# Reshaping a Nanobody Interface on a DUF86 Protein

A lone arginine stands among the leucines, isoleucines and phenylalanines of a largely helical site on our target, a DUF86 domain-containing protein from Rufibacter. The binder is a nanobody, whose loops CDR1, CDR2 and CDR3 project from a supporting framework. All structures and changes in binding here come from computation, not experiment.

Target sequence: MRNKQGDVQRLQHIADAISDIEAFTKGVTFDSFSSNRMMVLACVKCFEIIGEAAGHLSEETKAEYTSIDWRNVKAFRNLMVHEYFKVSDRLVWQIIESNLPDLKRVVAKAIAALNTNLD

Starting nanobody: QVQLQESGGGLVQTGGSLRLSCKASGRSISDFLVAWSRQAPGKQREFVASIIGSDGSAYYSGSVKGRFTVSRDNAKETVYLQMNDLKPEDSAVYYCAAIPIEGFFGSGGGPIYWGRGTQVTVSS

Computed backbone of the complex, before any changes:
């Protein structure tokens, strides 16, 4: 479960959730995002998936991809779960804009590397 | 390291005013979204107001909009919460938090920083 065998599946869950956020917010401005409660909650759910999967990555995989702070990826999920995040749509938007592209790139690299080694 | 220290809490009568301060040390408030939240006994913590340290953009919960104002003083590395027309339901421990919004998932972003809280009590 927390060994390297399952990491490819966990990383794929992260990649799929990122793809969903990108699809939901394509062409969207912050004003449109903040006025669309369904879109905000969908993105929040995707961050819950991302952080849960990140929390289950093996220590070996986390040590290999240190350009991402995996503790903060999980910490953001924990923040999204607590009630007070519901009124700070700006925070969710800033994380999407500023942080998601690098996470996507690293996750894709990690998946490719692990698939090469599974055979 | 970043440290947050809240101050300005106390006892006030209904209709009164208080100003809370959240002082940051170790890093500029311009790096953060700074948020005020509150927790009354037996209730979940709830969002009150936030400010983006770099540009001063402010957000408010519906329950405080029009009565509370969040602001910043970059020279003092301090965020303020001006609370006017206070009501008994505003009684809570008020917390500030600083969330580094640039590079939070990156190796240089740092953690979420939490203050220890300051008590506000509004009497009838």
């Amino acid at each position: 479960m927390r060994n390297k065998q399952g990491d490819v599946q966990r990383l794929q869950h992260i990649a799929d959730a990122i793809s969903d956020i990108e699809a939901f917010t394509k062409g969207v401005t912050f004003d449109s995002f903040s006025s669309n409660r369904m879109m905000v909650l969908a993105c929040v759910k995707c961050f819950e998936i991302i952080g849960e999967a990140a929390g289950h990555l093996s220590e070996e995989t986390k040590a290999e991809y240190t350009s991402i702070d995996w503790r903060n990826v999980k910490a953001f999920r924990n923040l999204m779960v607590h009630e007070y995040f519901k009124v700070s749509d700006r925070l969710v938007w800033q994380i999407i804009e500023s942080n998601l592209p690098d996470l996507k790139r690293v996750v894709a690299k990690a998946i490719a590397a692990l698939n090469t080694n599974l055979d | 390291q970043v440290q947050l220290q809240e101050s300005g809490g106390g006892l006030v009568q209904t209709g009164g005013s208080l100003r809370l301060s959240c002082k940051a040390s170790g890093r500029s408030i311009s790096d953060f979204l700074v948020a005020w939240s509150r927790q009354a006994p037996g209730k979940q913590r709830e969002f009150v107001a936030s400010i983006i340290g770099s540009d001063g953009s402010a957000y408010y919960s519906g329950s405080v909009k029009g009565r509370f104002t969040v602001s910043r003083d970059n020279a003092k590395e301090t965020v303020y919460l001006q609370m006017n027309d206070l009501k008994p339901e505003d009684s809570a421990v008020y917390y500030c938090a600083a969330i580094p919004i640039e590079g939070f998932f990156g190796s240089g972003g740092g953690p979420i920083y939490w203050g220890r809280g300051t008590q506000v009590t509004v009497s009838s």

Residues are numbered sequentially along each chain, not by an antibody scheme. Each design applies its replacements to the running best, initially the starting nanobody.

## Design 1

Leu33Phe + Glu102Asp + Gly106Phe ranks better and becomes the running best. In CDR1, Phe33 keeps the leucine's contact with target Leu91 and adds Ser88. In CDR3, Phe106 lies against target Ile68, Asn99, Asp102 and Leu103, where glycine hardly reached the surface, while the shorter binder Asp102 gives up a hydrogen bond to target Ser98.

Elsewhere, binder Asp55 gains a salt bridge to that arginine, target Arg90. The new rings plausibly help by burying more surface, but no single replacement can take the credit.

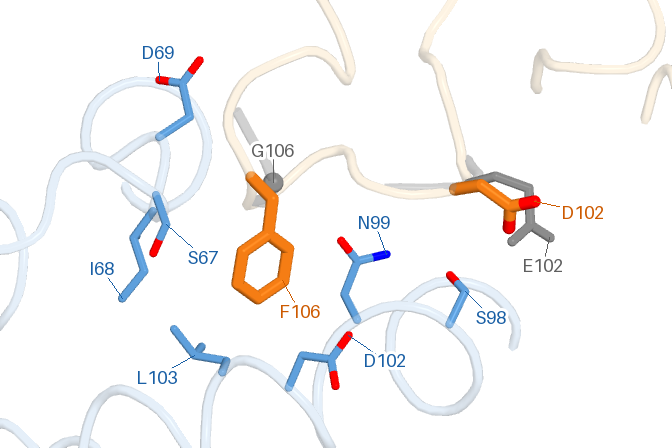
Gly106Phe and Glu102Asp near target Ile68, Ser98, Asn99 and Leu103, with old side chains gray, new ones orange and target residues blue. Here and below, any dashes link polar atoms that lie close in one sampled model; some don't hold up in repeat predictions, and the text doesn't count them.

## Design 2

Phe104Leu + Phe105Trp is computed to be strongly unfavorable. In CDR3, Leu104 retains the contacts with target Asn72, Phe76 and Ile95. Binder Phe105 occupies a mostly hydrophobic pocket lined by target Phe47, Val73, Phe76, Ile95 and Leu103, and tryptophan stays there, trading contact with Asn72 for Leu100.

Such similar contacts do not explain so large a drop. The bulkier ring may crowd the pocket, or leucine may cover its patch less well.

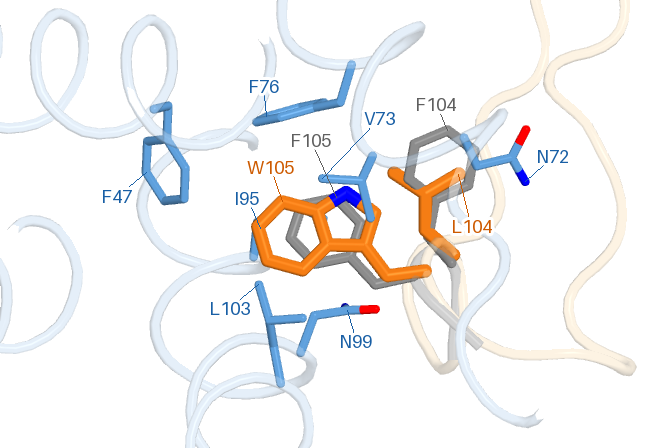
Phe104Leu and Phe105Trp among target Phe47, Asn72, Phe76 and Ile95.

## Design 3

Phe106Asp + Pro111Glu ranks about level with the running best, which stays in place. Asp106 loses most of the ring's packing and sits near a like charge, target Asp102. Glu111, also in CDR3, only grazes the target, as proline did. The contacts suggest a penalty that never appears, so the ring at 106 may matter less than its packing implies.

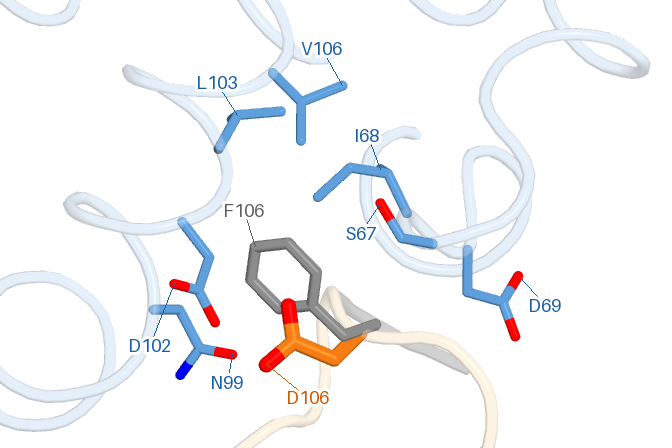
Phe106Asp beside target Ile68, Asn99, Asp102 and Leu103.

## Design 4

Tyr59Phe + Phe106Trp gives a far poorer predicted binder. CDR2 Tyr59, which only brushes target Ser88, loses its hydroxyl, while the ring facing target Ile68 and Leu103 grows. The variant cannot be placed reliably on the target, so its contacts are unknown and crowding at 106 is only a guess.

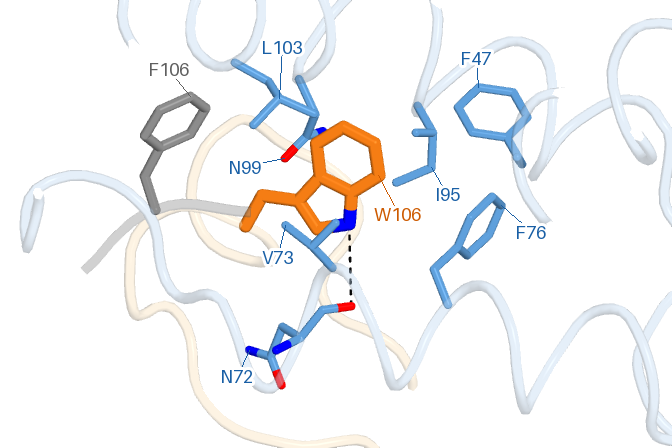
Phe106Trp with target Phe47, Val73, Phe76 and Ile95.

## Design 5

Phe105Tyr + Pro111Ser ranks far worse. No dependable model of the complex emerges. Tyrosine would bring a hydroxyl into the hydrophobic pocket, and burying a polar group without a partner is costly. That is a plausible cause, although losing Pro111, which skims target Asn72, could also loosen CDR3.

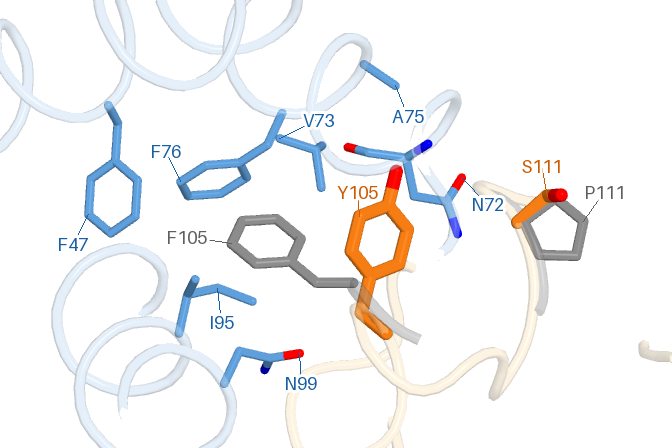
Phe105Tyr and Pro111Ser, overlaid on the earlier design's pose, near target Phe47, Asn72 and Phe76.

## Design 6

Ile99Tyr + Asp102His + Ser107Val is expected to hurt. All three lie in CDR3. Tyr99 touches target Leu79 and Leu91 in place of Phe85, and His102 stays as marginal to target Ser98 as the aspartate was. Val107 keeps the backbone pairing with target Ser67 but, lacking a hydroxyl, loses the hydrogen bond to the Thr66 backbone. That loss, or the reduced packing on target Phe85, may outweigh the new contacts.

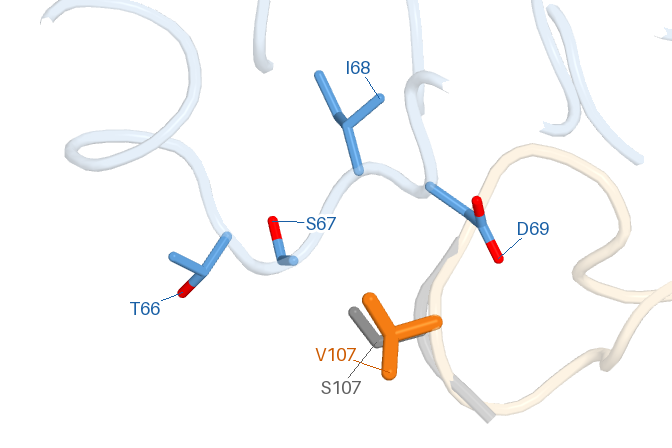
Ser107Val alongside target Thr66, Ser67, Ile68 and Asp69.

## Design 7

Asp55Arg + Phe105Leu is far inferior by the score. Its position on the target is uncertain, so only the old contacts offer clues. In CDR2, arginine puts a positive charge where aspartate paired with target Arg90. In CDR3, leucine remains hydrophobic but is smaller than the ring and not flat. Repulsion, an underfilled pocket or both could be responsible.

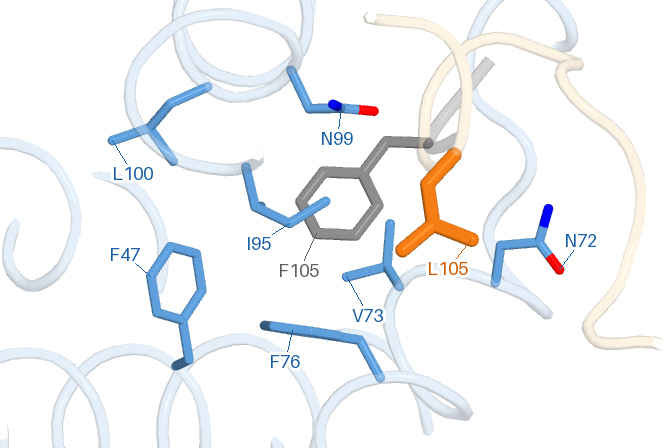
Phe105Leu with target Phe47, Val73, Phe76 and Ile95.

## Design 8

With Phe104Asn + Phe105Thr, predicted binding is much poorer. Both rings that rested on target Phe76 and Ile95 become small polar side chains, and no trustworthy pose results. The original hydrogen bonds here use backbone atoms, which the new residues still have, suggesting that the loop also needs hydrophobic bulk to stay seated.

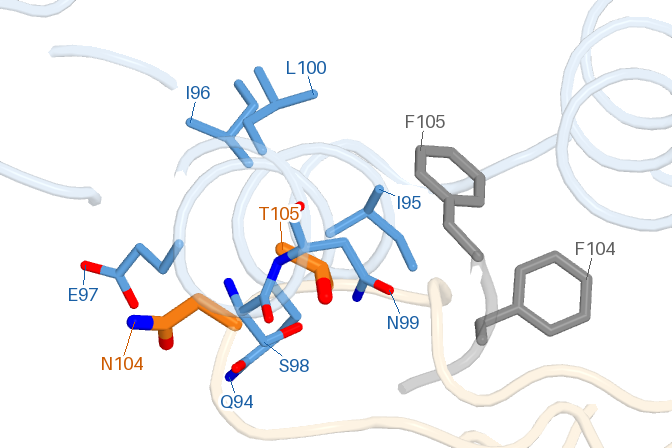
Phe104Asn and Phe105Thr, superimposed on the earlier design's pose, beside target Gln94 through Leu100.

## Design 9

Ile52Leu + Ile99Met is computed to be favorable, and both replacements are carried forward. In CDR2, Leu52 keeps contact with target Arg90 and adds Gln94. In CDR3, Ile99 rested only on target Phe85, whereas Met99 also reaches Phe76, Leu91 and Ile95.

A flexible, unbranched side chain may follow this hydrophobic surface better than branched isoleucine or the rigid tyrosine of design 6, though its share cannot be separated from that of Leu52.

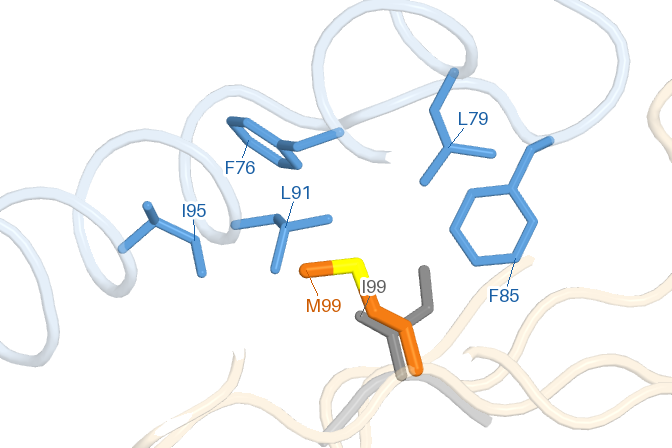
Ile99Met among target Phe76, Leu79, Phe85, Leu91 and Ile95.

## Design 10

Phe32Leu + Ile101Val is superior by the score and takes over as the running best. CDR1 position 32 has no stable target contact before or after. In CDR3, the smaller Val101 keeps its packing on target Leu91 and Gln94 and its backbone hydrogen bond to Asn99, and adds Ile95.

Binder Ser54 and Asp102 gain hydrogen bonds to target Gln94, and binder Ser57 meets target Arg90. Trimming these side chains may let the loops settle closer.

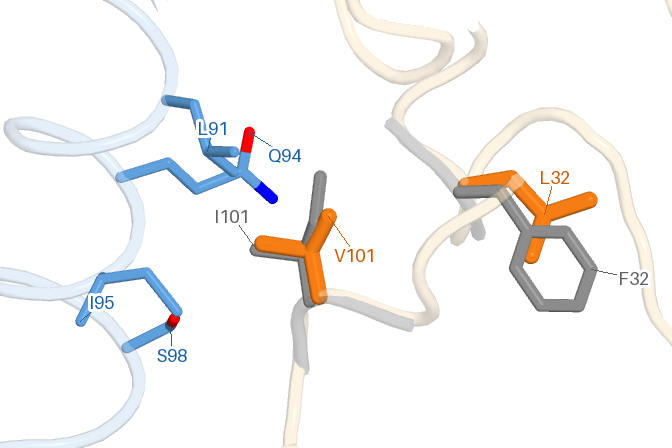
Ile101Val and Phe32Leu, shown with target Leu91, Gln94, Ile95 and Ser98.

## Design 11

Phe33His + Ala98Leu ranks worse. By now, binder Phe33 spans target Phe85, Lys86, Val87, Ser88 and Leu91, and the smaller, more polar histidine holds only Phe85 and Leu91. In CDR3, Leu98 finds no lasting contact where alanine grazed target Phe85. Reduced coverage of the target loop is a likely cause, though the larger leucine could also disturb the nanobody itself.

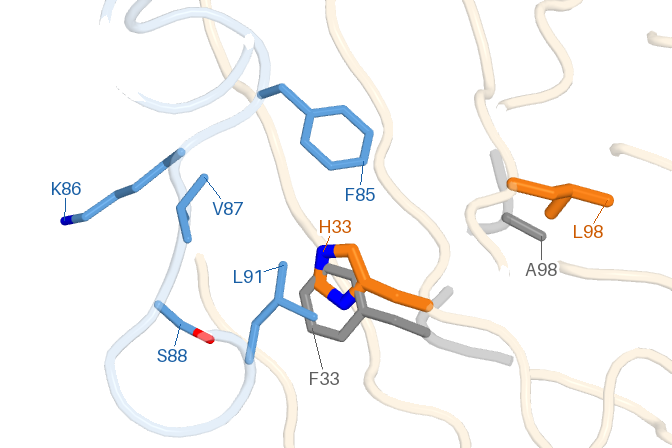
Phe33His and Ala98Leu with target Phe85 through Ser88 and Leu91.

## Design 12

Phe33Gln + Phe105Tyr is expected to hurt badly. Gln33 hydrogen-bonds to the backbone of target Lys86 but packs only against Phe85. Tyr105 leaves the pocket and takes up contacts typical of binder Phe104, while binder Phe106 inherits the contact with target Phe47 and the backbone pairing with Asp69.

The loop appears to slip by one residue. This fits the idea from design 5 that the pocket disfavors a hydroxyl.

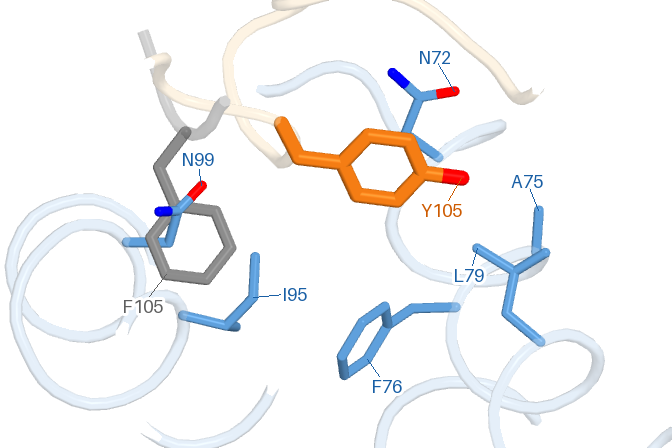
Phe105Tyr near target Asn72, Phe76, Ile95 and Asn99, with the old binder laid onto the new pose.

## Design 13

Ser54Pro + Ser57Pro + Phe106Leu yields a poorer predicted binder. In CDR2, Pro54 loses the hydrogen bond to target Gln94. Pro57 still touches target Arg90, but the salt bridge from binder Asp55 disappears. Leu106 retains only target Asp102. Since design 3 loses the same ring without an evident cost, the prolines, which restrict the backbone, are the likelier cause.

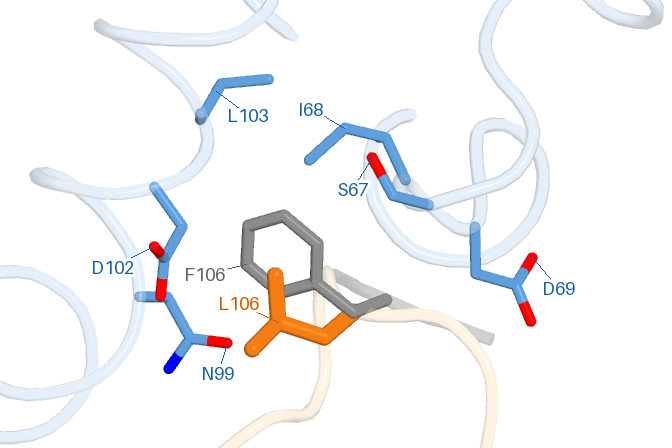
Phe106Leu near target Ile68, Asn99, Asp102 and Leu103.

## Design 14

Asp55Asn + Gly103Thr is computed to be unfavorable. Asparagine resembles aspartate in shape but has no charge, and the salt bridge to target Arg90 fades to a glancing contact. Binder Ser54 also loses its bond to target Gln94. In CDR3, Thr103 only skims target Asn99, as glycine did. The lost charge pair is a natural explanation, but threonine may also strain the loop.

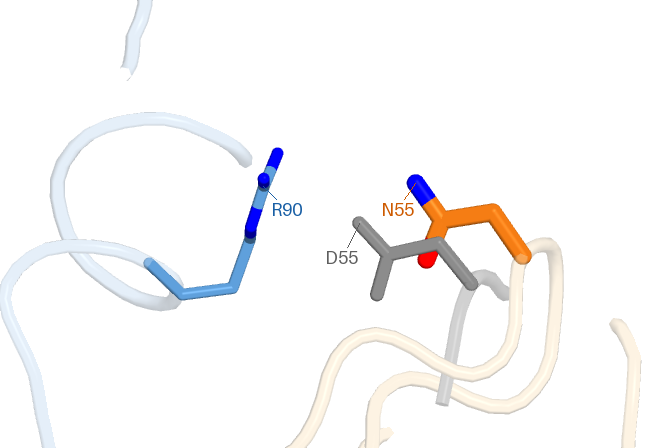
Asp55Asn next to target Arg90.

## Design 15

Leu52Val + Phe105Asn ranks far below the running best. The modelled complex is too uncertain for new contacts to be read. Valine shortens the side chain that reached target Arg90 and Gln94, while asparagine offers the hydrophobic pocket a small polar amide. Given the other variants at 105, the latter probably matters more.

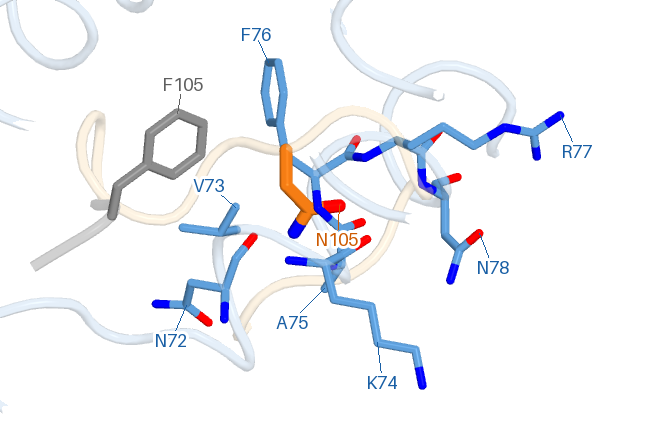
Phe105Asn, placed on the earlier design's pose, beside target Asn72 through Asn78.

## Design 16

Phe33Leu + Phe104Asp + Phe105Tyr is greatly inferior by the score. No reliable binding arrangement is found. The replacements remove the ring covering target Phe85 through Ser88, put a charge where a ring met target Phe76, and add a hydroxyl to the pocket residue. Each could undermine hydrophobic packing.

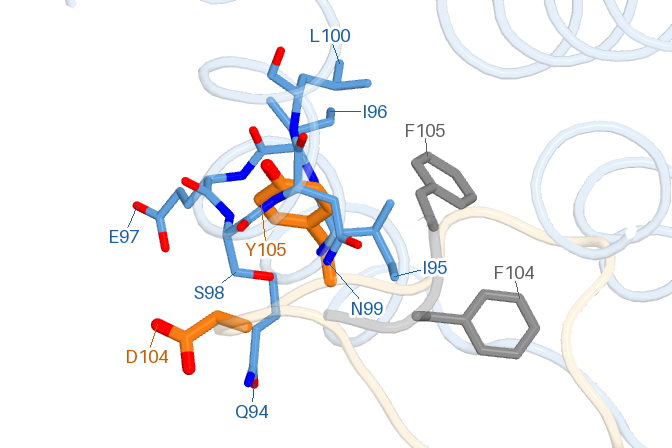
Phe104Asp and Phe105Tyr, overlaid on the earlier design's pose, with target Gln94 through Leu100.

## What this target wants from a binder

Design 10 is the best overall, ranking far better than the start with a confidently predicted interface. It carries Phe32Leu + Leu33Phe + Ile52Leu + Ile99Met + Ile101Val + Glu102Asp + Gly106Phe.

Final nanobody: QVQLQESGGGLVQTGGSLRLSCKASGRSISDLFVAWSRQAPGKQREFVASILGSDGSAYYSGSVKGRFTVSRDNAKETVYLQMNDLKPEDSAVYYCAAMPVDGFFFSGGGPIYWGRGTQVTVSS

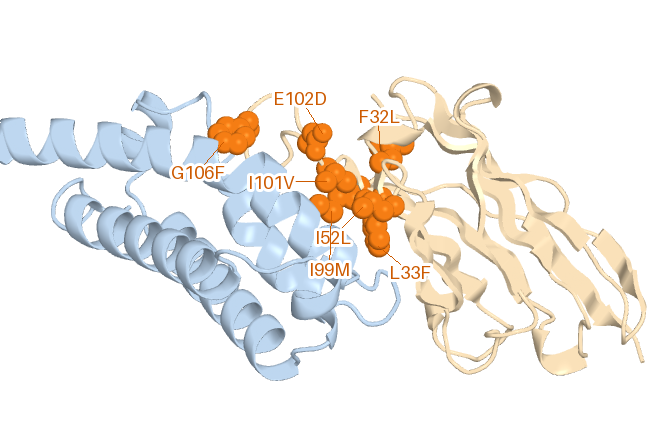
The final complex, with the target pale blue, the binder pale orange and side chains that differ from the start as orange spheres.

Above all, the predictions favor phenylalanine at binder position 105, in the pocket formed by target Phe47, Val73, Phe76, Ile95 and Leu103, with binder Phe104 beside it. Every design that replaces Phe105, whether with something larger, smaller or more polar, ranks far worse, although none changes it alone.

Around target Phe85 and Leu91, they favor broad hydrophobic coverage from binder Phe33, a flexible Met99 and a compact Val101. At target Arg90 and Gln94, they favor leucine at binder position 52, a hydrogen-bonding serine at 54 and a negative charge at 55. Serine at 107 suits the nearby target backbone, while the case for a ring at 106 is weaker. Framework residues Ser37, Arg45, Phe47 and Trp114 surround target Tyr84 but remain untested.

The predictions argue against polar replacements at binder positions 33, 104 and 105, tryptophan at 105 or 106, prolines at 54 and 57, and removing or reversing the charge at 55. Each of these preferences is inferred from replacements made in combination.